Mutating a nanobody against NADH dehydrogenase assembly factor 3

The target is NADH dehydrogenase [ubiquinone] 1 alpha subcomplex assembly factor 3, from the fungal family Herpotrichiellaceae.

Target sequence, possibly a single domain: MDILASAGVEEPATSIDACTSDGFHLNNGVHTSGGKGVILVGGEAFLWQPWMPTTTGAAATDAASYPGNAASKTSGSGSGSGEHKGFTVFLDPRGMLNFPPSTLGLLSLLYPKPDLLLIGTGRKLWMLSRETRRYLSEELGIKVDVMDTPNAAAAYNLLVMERGVEEVGSILIPEGWRGR

The binder is a 125-residue nanobody with this starting sequence: QVQLVESGGGSVQAGGSLRLSCAASGKTSSTRSYGWFRQAPGKEREGVAALRVLTGRTYYADSVKGRFTVSLDNAKNTVYLQMNSLKPEDTALYYCAASVTYSRPLLEPEAFDYWGQGTQVTVSA

Computed backbone of the complex, before any changes:
Amino acid sequence: MDILASAGVEEPATSIDACTSDGFHLNNGVHTSGGKGVILVGGEAFLWQPWMPTTTGAAATDAASYPGNAASKTSGSGSGSGEHKGFTVFLDPRGMLNFPPSTLGLLSLLYPKPDLLLIGTGRKLWMLSRETRRYLSEELGIKVDVMDTPNAAAAYNLLVMERGVEEVGSILIPEGWRGR
Amino acid sequence: QVQLVESGGGSVQAGGSLRLSCAASGKTSSTRSYGWFRQAPGKEREGVAALRVLTGRTYYADSVKGRFTVSLDNAKNTVYLQMNSLKPEDTALYYCAASVTYSRPLLEPEAFDYWGQGTQVTVSA
Repeated sequence: MDILASAGVEEPATSIDACTSDGFHLNNGVHTSGGKGVILVGGEAFLWQPWMPTTTGAAATDAASYPGNAASKTSGSGSGSGEHKGFTVFLDPRGMLNFPPSTLGLLSLLYPKPDLLLIGTGRKLWMLSRETRRYLSEELGIKVDVMDTPNAAAAYNLLVMERGVEEVGSILIPEGWRGR
Repeated sequence: QVQLVESGGGSVQAGGSLRLSCAASGKTSSTRSYGWFRQAPGKEREGVAALRVLTGRTYYADSVKGRFTVSLDNAKNTVYLQMNSLKPEDTALYYCAASVTYSRPLLEPEAFDYWGQGTQVTVSA
């Protein structure tokens, strides 16, 4: 018998009530801000700030391509290396969003992994780099559907109810990360 | 825009089989789901079978489970409905539908943005 169910405390799967320019309103009353993303897996939501240094974790292990990755090492070279500009640091020279595997470490640790990952790229659609798509689909075995954030949030809310929290996940970038 | 053209309807005796086809054209790369619906005279349009394009997951009304199979040939942009063990109750005008969003549960007509003109299926006793 599940002790939480016996206590009469059941939390519904976390879902998205609203997408704002710099964050999200979640159905559990949490309001995020500051341009932070969210990762929705296993029926729960996690803040996602892949440009920020972290104290621990896979996402913090190396700043291989972008200074905003949470690496323990910084070069200290050039003026832009210490600034945290949000998700724009992940635009590659082709204008595609490239998220190195270290920024997606939470997904690598999941068991079971979601069958489908809905990715919201902001107010409008931005394409993921081939490298990022390959990591998600080939290394992690997760099918990916990329769309604007309002549509990705609505799709997540629907599909988690339809298929369950273990089969569908989402990564959402706030609408205003690239205002133009 | 997505255009949908159904074919394969006709008359068959109870216990028989038919295969419906739905050729999709236009901007089909944005299509996320296909569905089959039917409408008998005097009744509301009801969902029969549906398919999520990316995952291949299929959904069926209880009345057709085990008898009908929906499938997609992505290379031909063609959706099929294989109907076996047909009953007189399956007599209806059958419609193909396509959706470019995940806005509604499948098997609800409101989930779909584009519709074909329908193909008649008649099952005689």

The site on the target includes strand residues Leu116, Leu118 and Lys143 through Met147, helix residues Ala155, Leu158, Leu159, Glu162 and Arg163, and loop residues Asp115 and Glu167. Numbering is sequential along each chain and follows no antibody scheme. Every structure and binding effect described here is computed, not measured.

Each design is made from and compared with the working design, the best so far, which at first is the starting nanobody. All mutations are in the binder.

Design 1. How would Y102W, in CDR3, change the binder's engagement with the target?

Result: It greatly weakens predicted engagement. Binder Tyr102 lies against target Leu118, Asp145, Met147, Ala155 and Leu159 and hydrogen bonds to Asp145, suiting a greasy patch that includes an acid. With tryptophan, no reliable binding arrangement emerges. The larger ring may fit badly, and it lacks the hydroxyl.

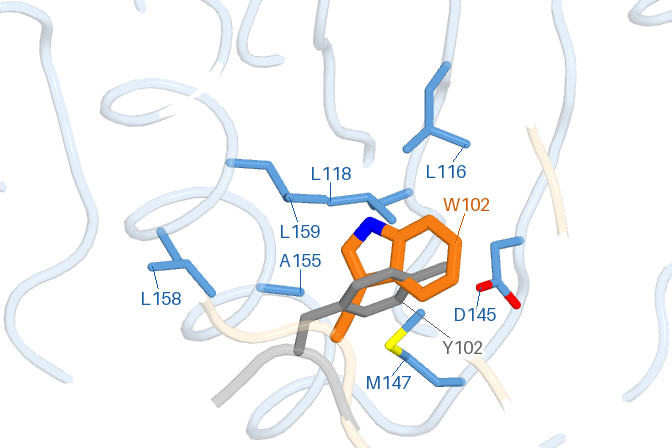
Y102W overlaid on the earlier pose near target Asp145, Met147 and Leu159, with the old side chain gray, the new one orange and target residues blue. Here and below, any dashes link polar atoms that lie close in one sampled model; the text counts only contacts that most of the models share.

Design 2. Suppose R32F were present in CDR1. Would the nanobody become a poorer binder?

Result: Yes, a far poorer one is predicted. Binder Arg32 rests against target Asp145 and forms a salt bridge with it. Phenylalanine has no charge to offer that acid, which may be why the binder's placement becomes uncertain.

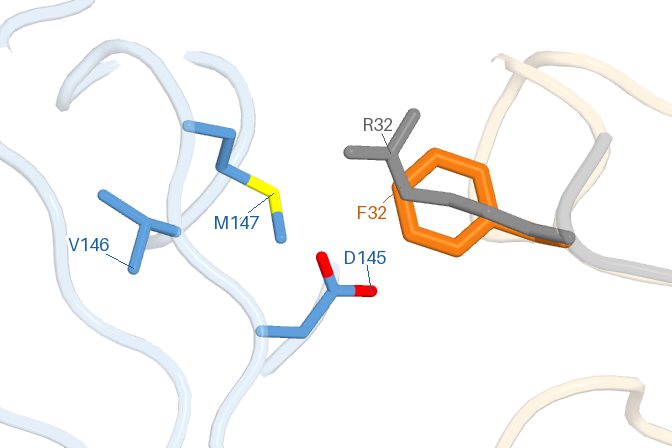
R32F overlaid on the earlier pose, with target Asp145, Val146 and Met147.

Design 3. Does R32K, together with T101I and R104I in CDR3, improve affinity?

Result: No, predicted affinity drops sharply, and no dependable complex is found. Beforehand, binder Thr101 has no stable contact and Arg104 only grazes target Leu158. Lysine keeps the charge of Arg32 but may not reproduce its broad, forked contact with target Asp145. Either isoleucine could also contribute.

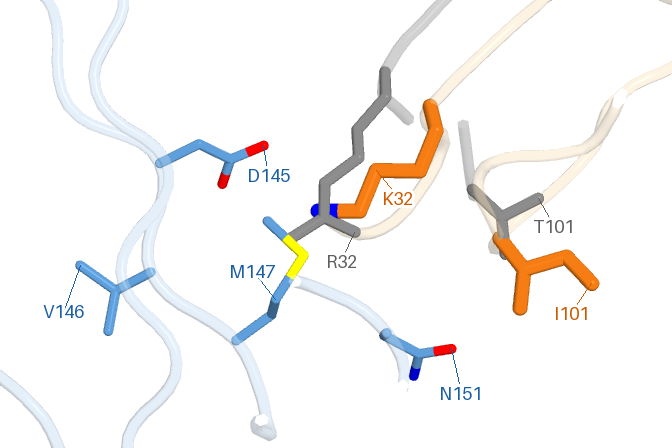
R32K and T101I, with target Asp145, Met147 and Asn151.

Design 4. Rate R32K, S103W and R104I together: helps, hurts, or neutral?

Result: Hurts badly in the prediction, leaving the binding position unresolved. Binder Ser103 and Arg104 only brush target Leu158, and offering it hydrophobic partners brings no rescue. This design shares both R32K and R104I with the previous one, so neither can be blamed alone.

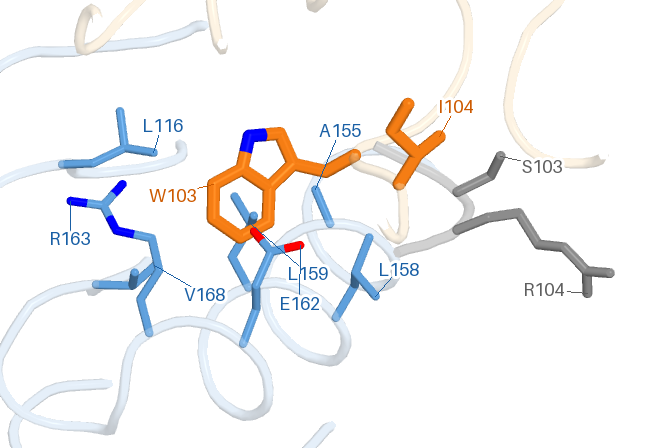
S103W and R104I overlaid on the earlier pose, with target Leu158, Leu159 and Glu162.

Design 5. How would L54I and R57K in CDR2, with L106I in CDR3, change engagement?

Result: They greatly strengthen predicted engagement, and all three enter the working design. Where binder Leu54 touches target Asp145, Ile54 also reaches Lys143, perhaps because its branching fits the strand better. Binder Lys57 behaves like the arginine, forming salt bridges to target Asp115 and Glu167 while lying against the like-charged Arg163. Binder residue 106 still only skims target Glu162. These modest contact changes do not fully explain so large a gain, and no single mutation can take the credit.

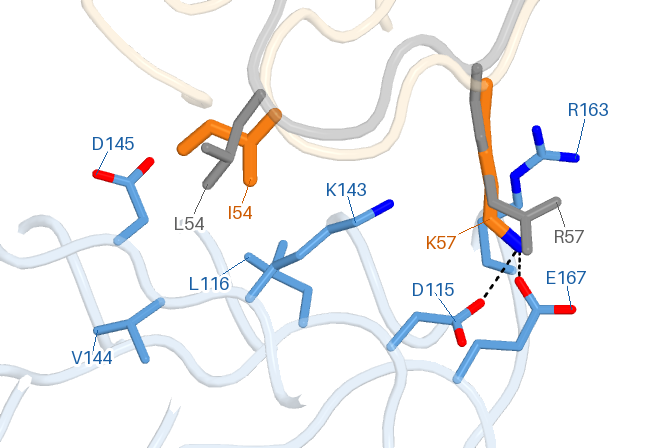
R57K and L54I, with target Asp115, Lys143, Asp145, Arg163 and Glu167.

Design 6. Suppose Y102V were present. Would the nanobody become a poorer binder?

Result: Yes, a much poorer one by prediction, with no trustworthy placement. Valine is hydrophobic, but is probably too short to span target Met147, Ala155 and Leu159 as tyrosine does. Its side chain also cannot hydrogen bond to target Asp145.

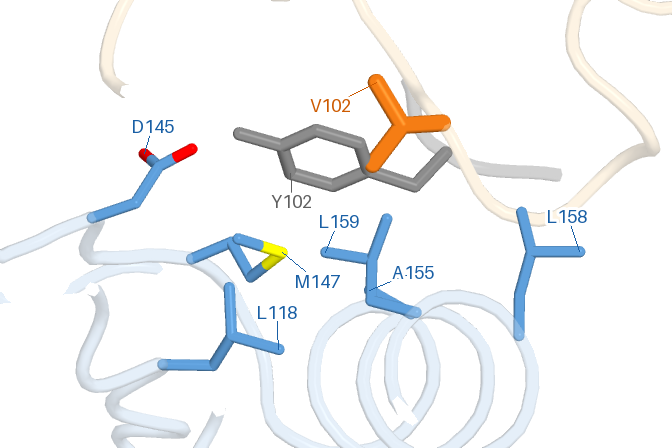
Y102V overlaid on the earlier pose, with target Asp145, Met147, Ala155 and Leu159.

Design 7. Do I54D, T55V and I106N improve affinity?

Result: No, computed affinity falls steeply, and the complex becomes uncertain. Aspartate at binder position 54 would put a negative charge beside target Asp145, a plausible source of repulsion. Binder Thr55, which rests on target Leu116, also loses its hydroxyl, and the marginal position 106 turns polar. Their effects cannot be separated.

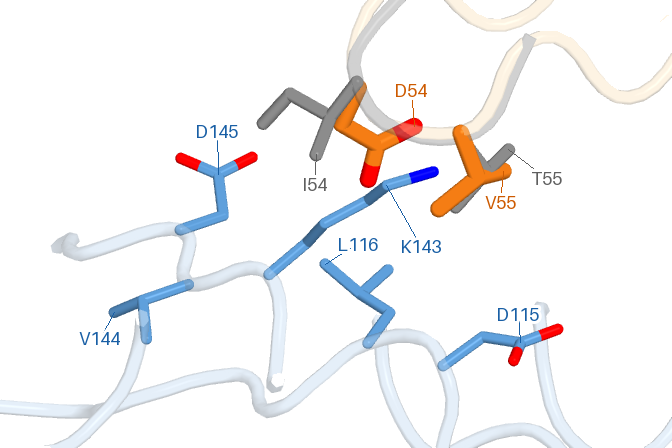
I54D and T55V overlaid on the earlier pose, with target Leu116, Lys143 and Asp145.

Design 8. Rate R52K, Y102W and R104W together: helps, hurts, or neutral?

Result: Hurts severely, as modelled, with no clear binding mode. Binder Arg52, in CDR2, forms a salt bridge to target Glu162 that lysine could in principle keep, while binder Arg104 is peripheral. Y102W, already damaging alone, may be enough to explain the loss.

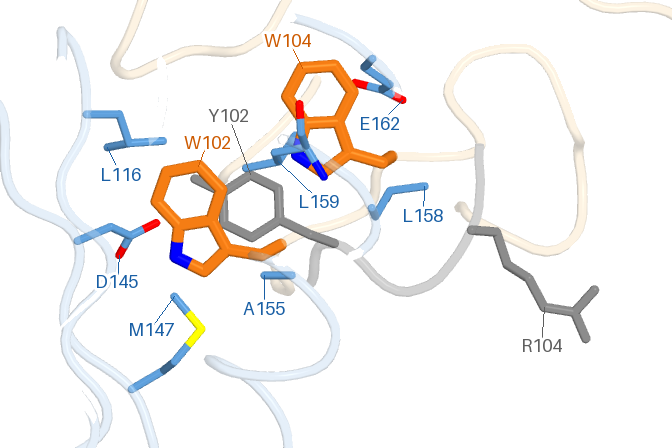
Y102W and R104W overlaid on the earlier pose, with target Asp145, Met147, Leu158 and Glu162.

Design 9. How would R32V, I54V and Y102K change engagement?

Result: Predicted engagement is far weaker, and the binder cannot be placed reliably. All three replaced residues contact target Asp145, and in the working design binder Arg32 also hydrogen bonds to the backbone of target Val146. Valine at 32 can make neither that bond nor the salt bridge, valine at 54 has less reach, and lysine at 102 would bring charge into a largely nonpolar patch. Any of these may contribute.

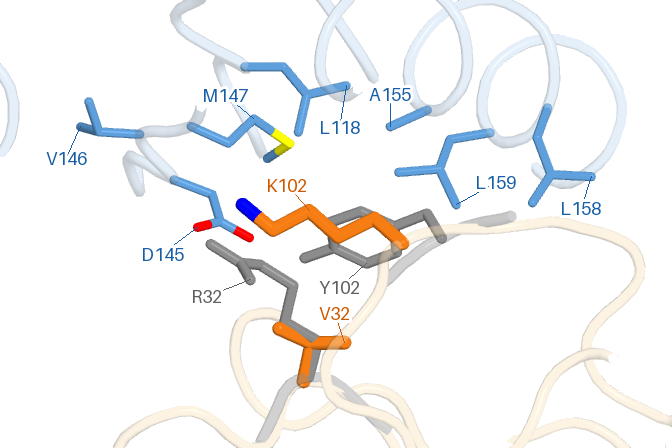
Y102K and R32V overlaid on the earlier pose, with target Asp145, Val146, Met147 and Leu159.

Design 10. Suppose Y102G were present. Would the nanobody bind more poorly?

Result: Yes, it is expected to bind far more poorly, and no convincing complex appears. Glycine removes both the ring covering the target's hydrophobic patch and the hydroxyl that meets target Asp145. It may also loosen CDR3.

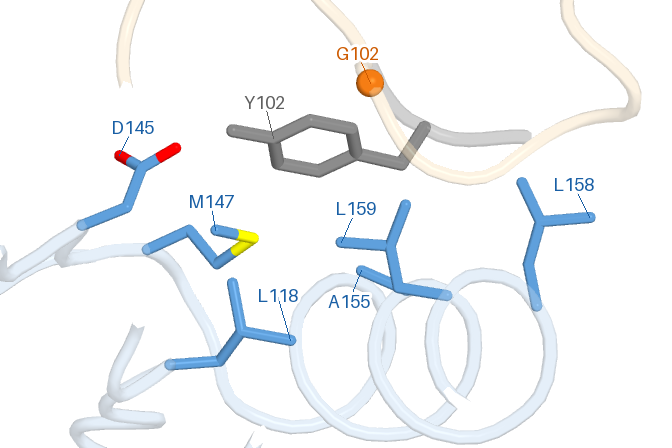
Y102G overlaid on the earlier pose, with target Asp145, Met147, Ala155 and Leu159.

Design 11. Do R32L, K57S and R104H improve affinity?

Result: No, predicted affinity drops a long way, leaving the binder's position in doubt. Leucine and serine cannot replace the salt bridges from binder Arg32 to target Asp145 and from binder Lys57 to target Asp115 and Glu167. That probably matters more than altering the faint contact between binder Arg104 and target Leu158.

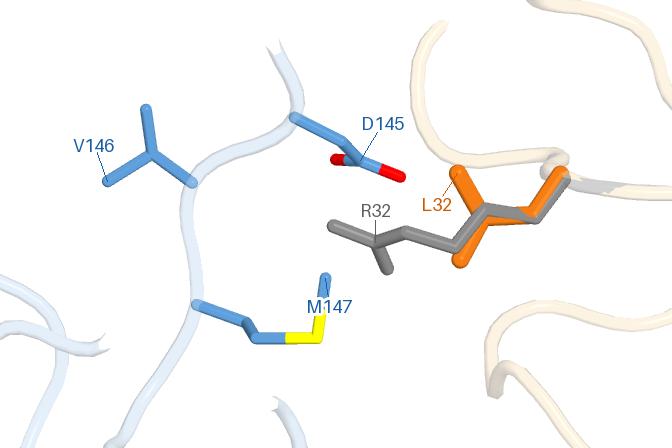
R32L overlaid on the earlier pose, with target Asp145, Val146 and Met147.

Design 12. Rate T55H, Y102M and R104Y together: helps, hurts, or neutral?

Result: Hurts greatly in the computation, which yields no settled arrangement. Methionine is greasy but lacks tyrosine's flat ring and its hydrogen bond to target Asp145, making Y102M a likely cause. Histidine beside target Leu116 and tyrosine near target Leu158 may add to the loss.

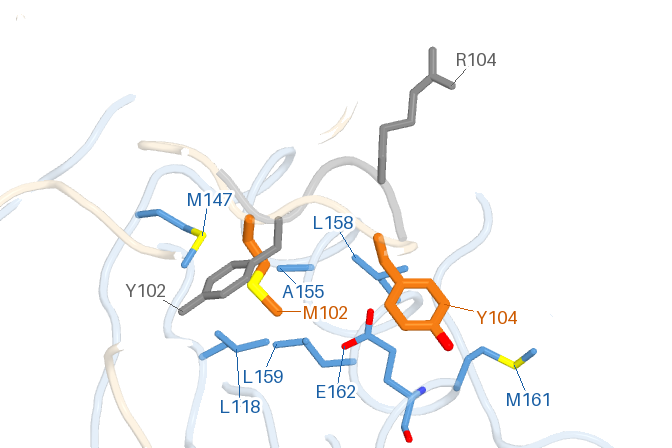
Y102M and R104Y overlaid on the earlier pose, with target Met147, Leu158, Leu159 and Glu162.

Design 13. How would I54A, Y102D and P105G change engagement?

Result: They weaken modelled engagement drastically, and no credible fit remains. Alanine trims the side chain lying on target Lys143 and Asp145, while aspartate would face target Asp145 with a like charge. Glycine removes the rigid CDR3 proline that rests on target Leu158. Lost packing, repulsion and added flexibility could all play a part.

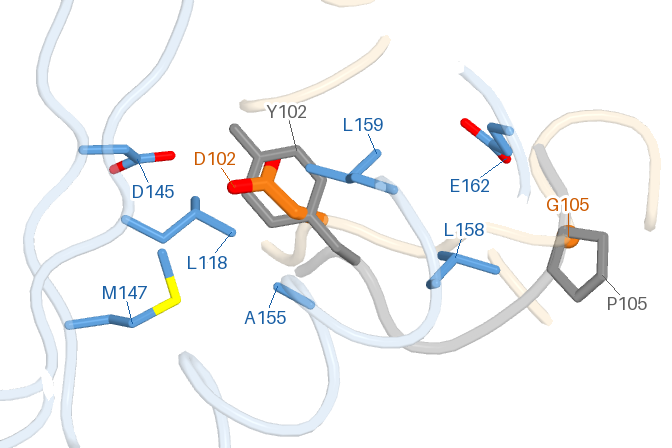
Y102D and P105G overlaid on the earlier pose, with target Asp145, Met147 and Leu158.

Design 14. Suppose R32K, K57R and P105G were present. Would the nanobody become a poorer binder?

Result: Yes, a far poorer one is predicted, without a well-defined complex. K57R restores the starting residue, which makes the same salt bridges as lysine in the starting design. Suspicion therefore leans toward R32K beside target Asp145 or the loss of proline beside target Leu158, although the reversal may also cost something.

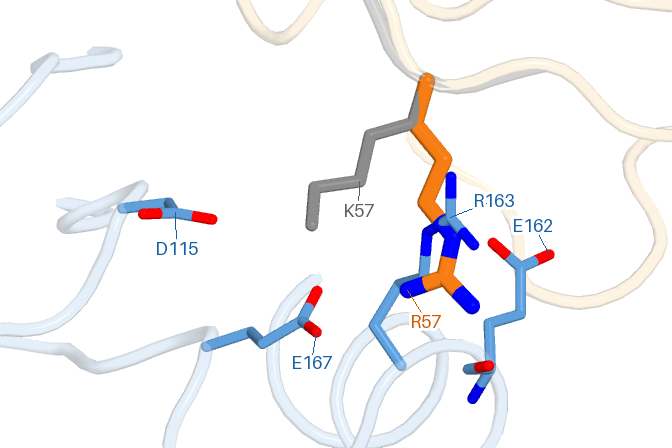
K57R overlaid on the earlier pose, with target Asp115, Arg163 and Glu167.

Design 15. Do T58I and Y59W in CDR2, with P105T, improve affinity?

Result: No, predicted affinity drops. Binder Tyr59 touches and hydrogen bonds to target Glu162 and Arg163, whereas Trp59 keeps only the packing against Glu162. Binder position 58 loses its glancing contact with target Arg163, and position 105 its hold on target Leu158.

The binder also shifts. Its Ile54 leaves target Asp145 and meets Leu116, its Thr55 leaves Leu116, its Lys57 loses the salt bridge to target Asp115, and its Arg104 settles on target Leu158. The new packing apparently fails to repay the lost polar bonds.

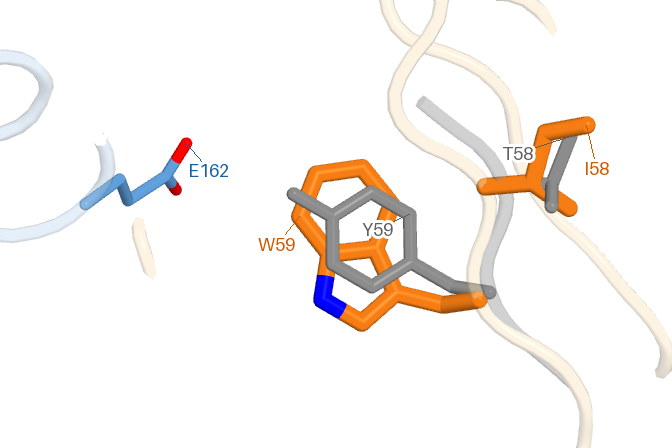
Y59W and T58I near target Glu162, with the old binder overlaid on the new pose.

Design 16. Rate K57Y: helps, hurts, or neutral?

Result: Helps, by prediction, and Tyr57 joins the working design. Binder Lys57 pairs with target Asp115 and Glu167 but sits close to the positive Arg163. Tyrosine hydrogen bonds to both acids and lies against Asp115 and Arg163, so it plausibly keeps the polar partners while removing the repulsion. The gain comes despite binder Pro105 losing its packing against target Leu158.

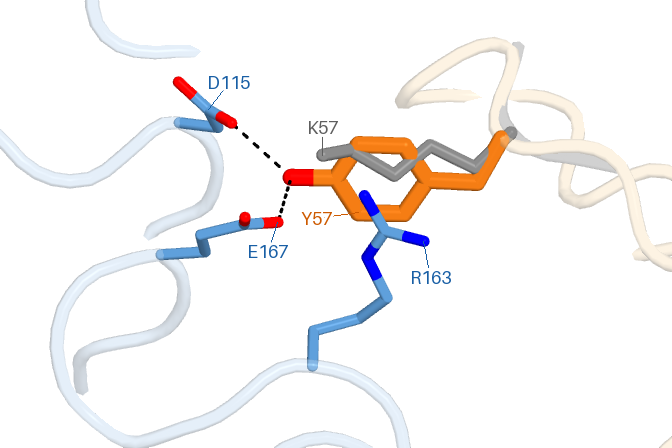
K57Y, with target Asp115, Arg163 and Glu167.

Design 16 is the best overall. It differs from the start by L54I, R57Y and L106I, is predicted to be a far better binder, and has a confidently modelled interface.

Final sequence: QVQLVESGGGSVQAGGSLRLSCAASGKTSSTRSYGWFRQAPGKEREGVAALRVITGYTYYADSVKGRFTVSLDNAKNTVYLQMNSLKPEDTALYYCAASVTYSRPILEPEAFDYWGQGTQVTVSA

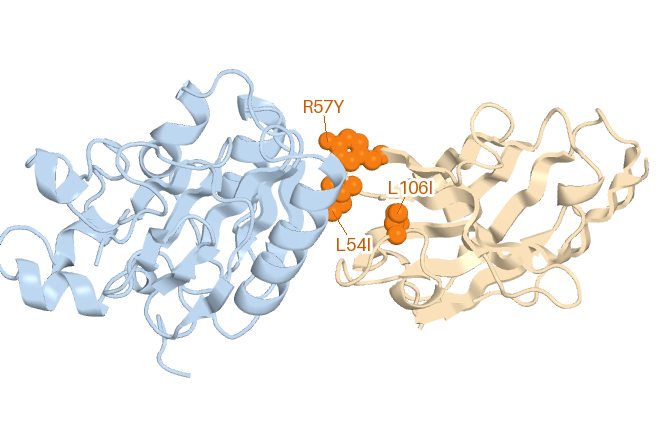
The final complex, with the target pale blue, the binder pale orange and the side chains that differ from the start as orange spheres.

The predictions favor a binder that surrounds target Asp145, with binder Arg32 supplying a salt bridge, Ile54 packing there and on target Lys143, and Tyr102 supplying a hydrogen bond while covering target Met147, Ala155 and Leu159. The evidence is strongest for Tyr102, where tryptophan, valine and glycine each do great harm alone. Every design replacing Arg32 also fares far worse, though only phenylalanine is tested by itself.

Elsewhere in CDR2, the predictions favor tyrosine at 57, a neutral hydrogen bond donor amid the target's mixed charges. They are consistent with keeping binder Arg52 and Tyr59 as polar partners of target Glu162, and binder Thr55 against target Leu116, although these change only in combinations. They argue against replacing Tyr102 or Arg32 and, more tentatively, against placing an acid beside target Asp145 or trading hydrogen bonds for hydrophobic bulk.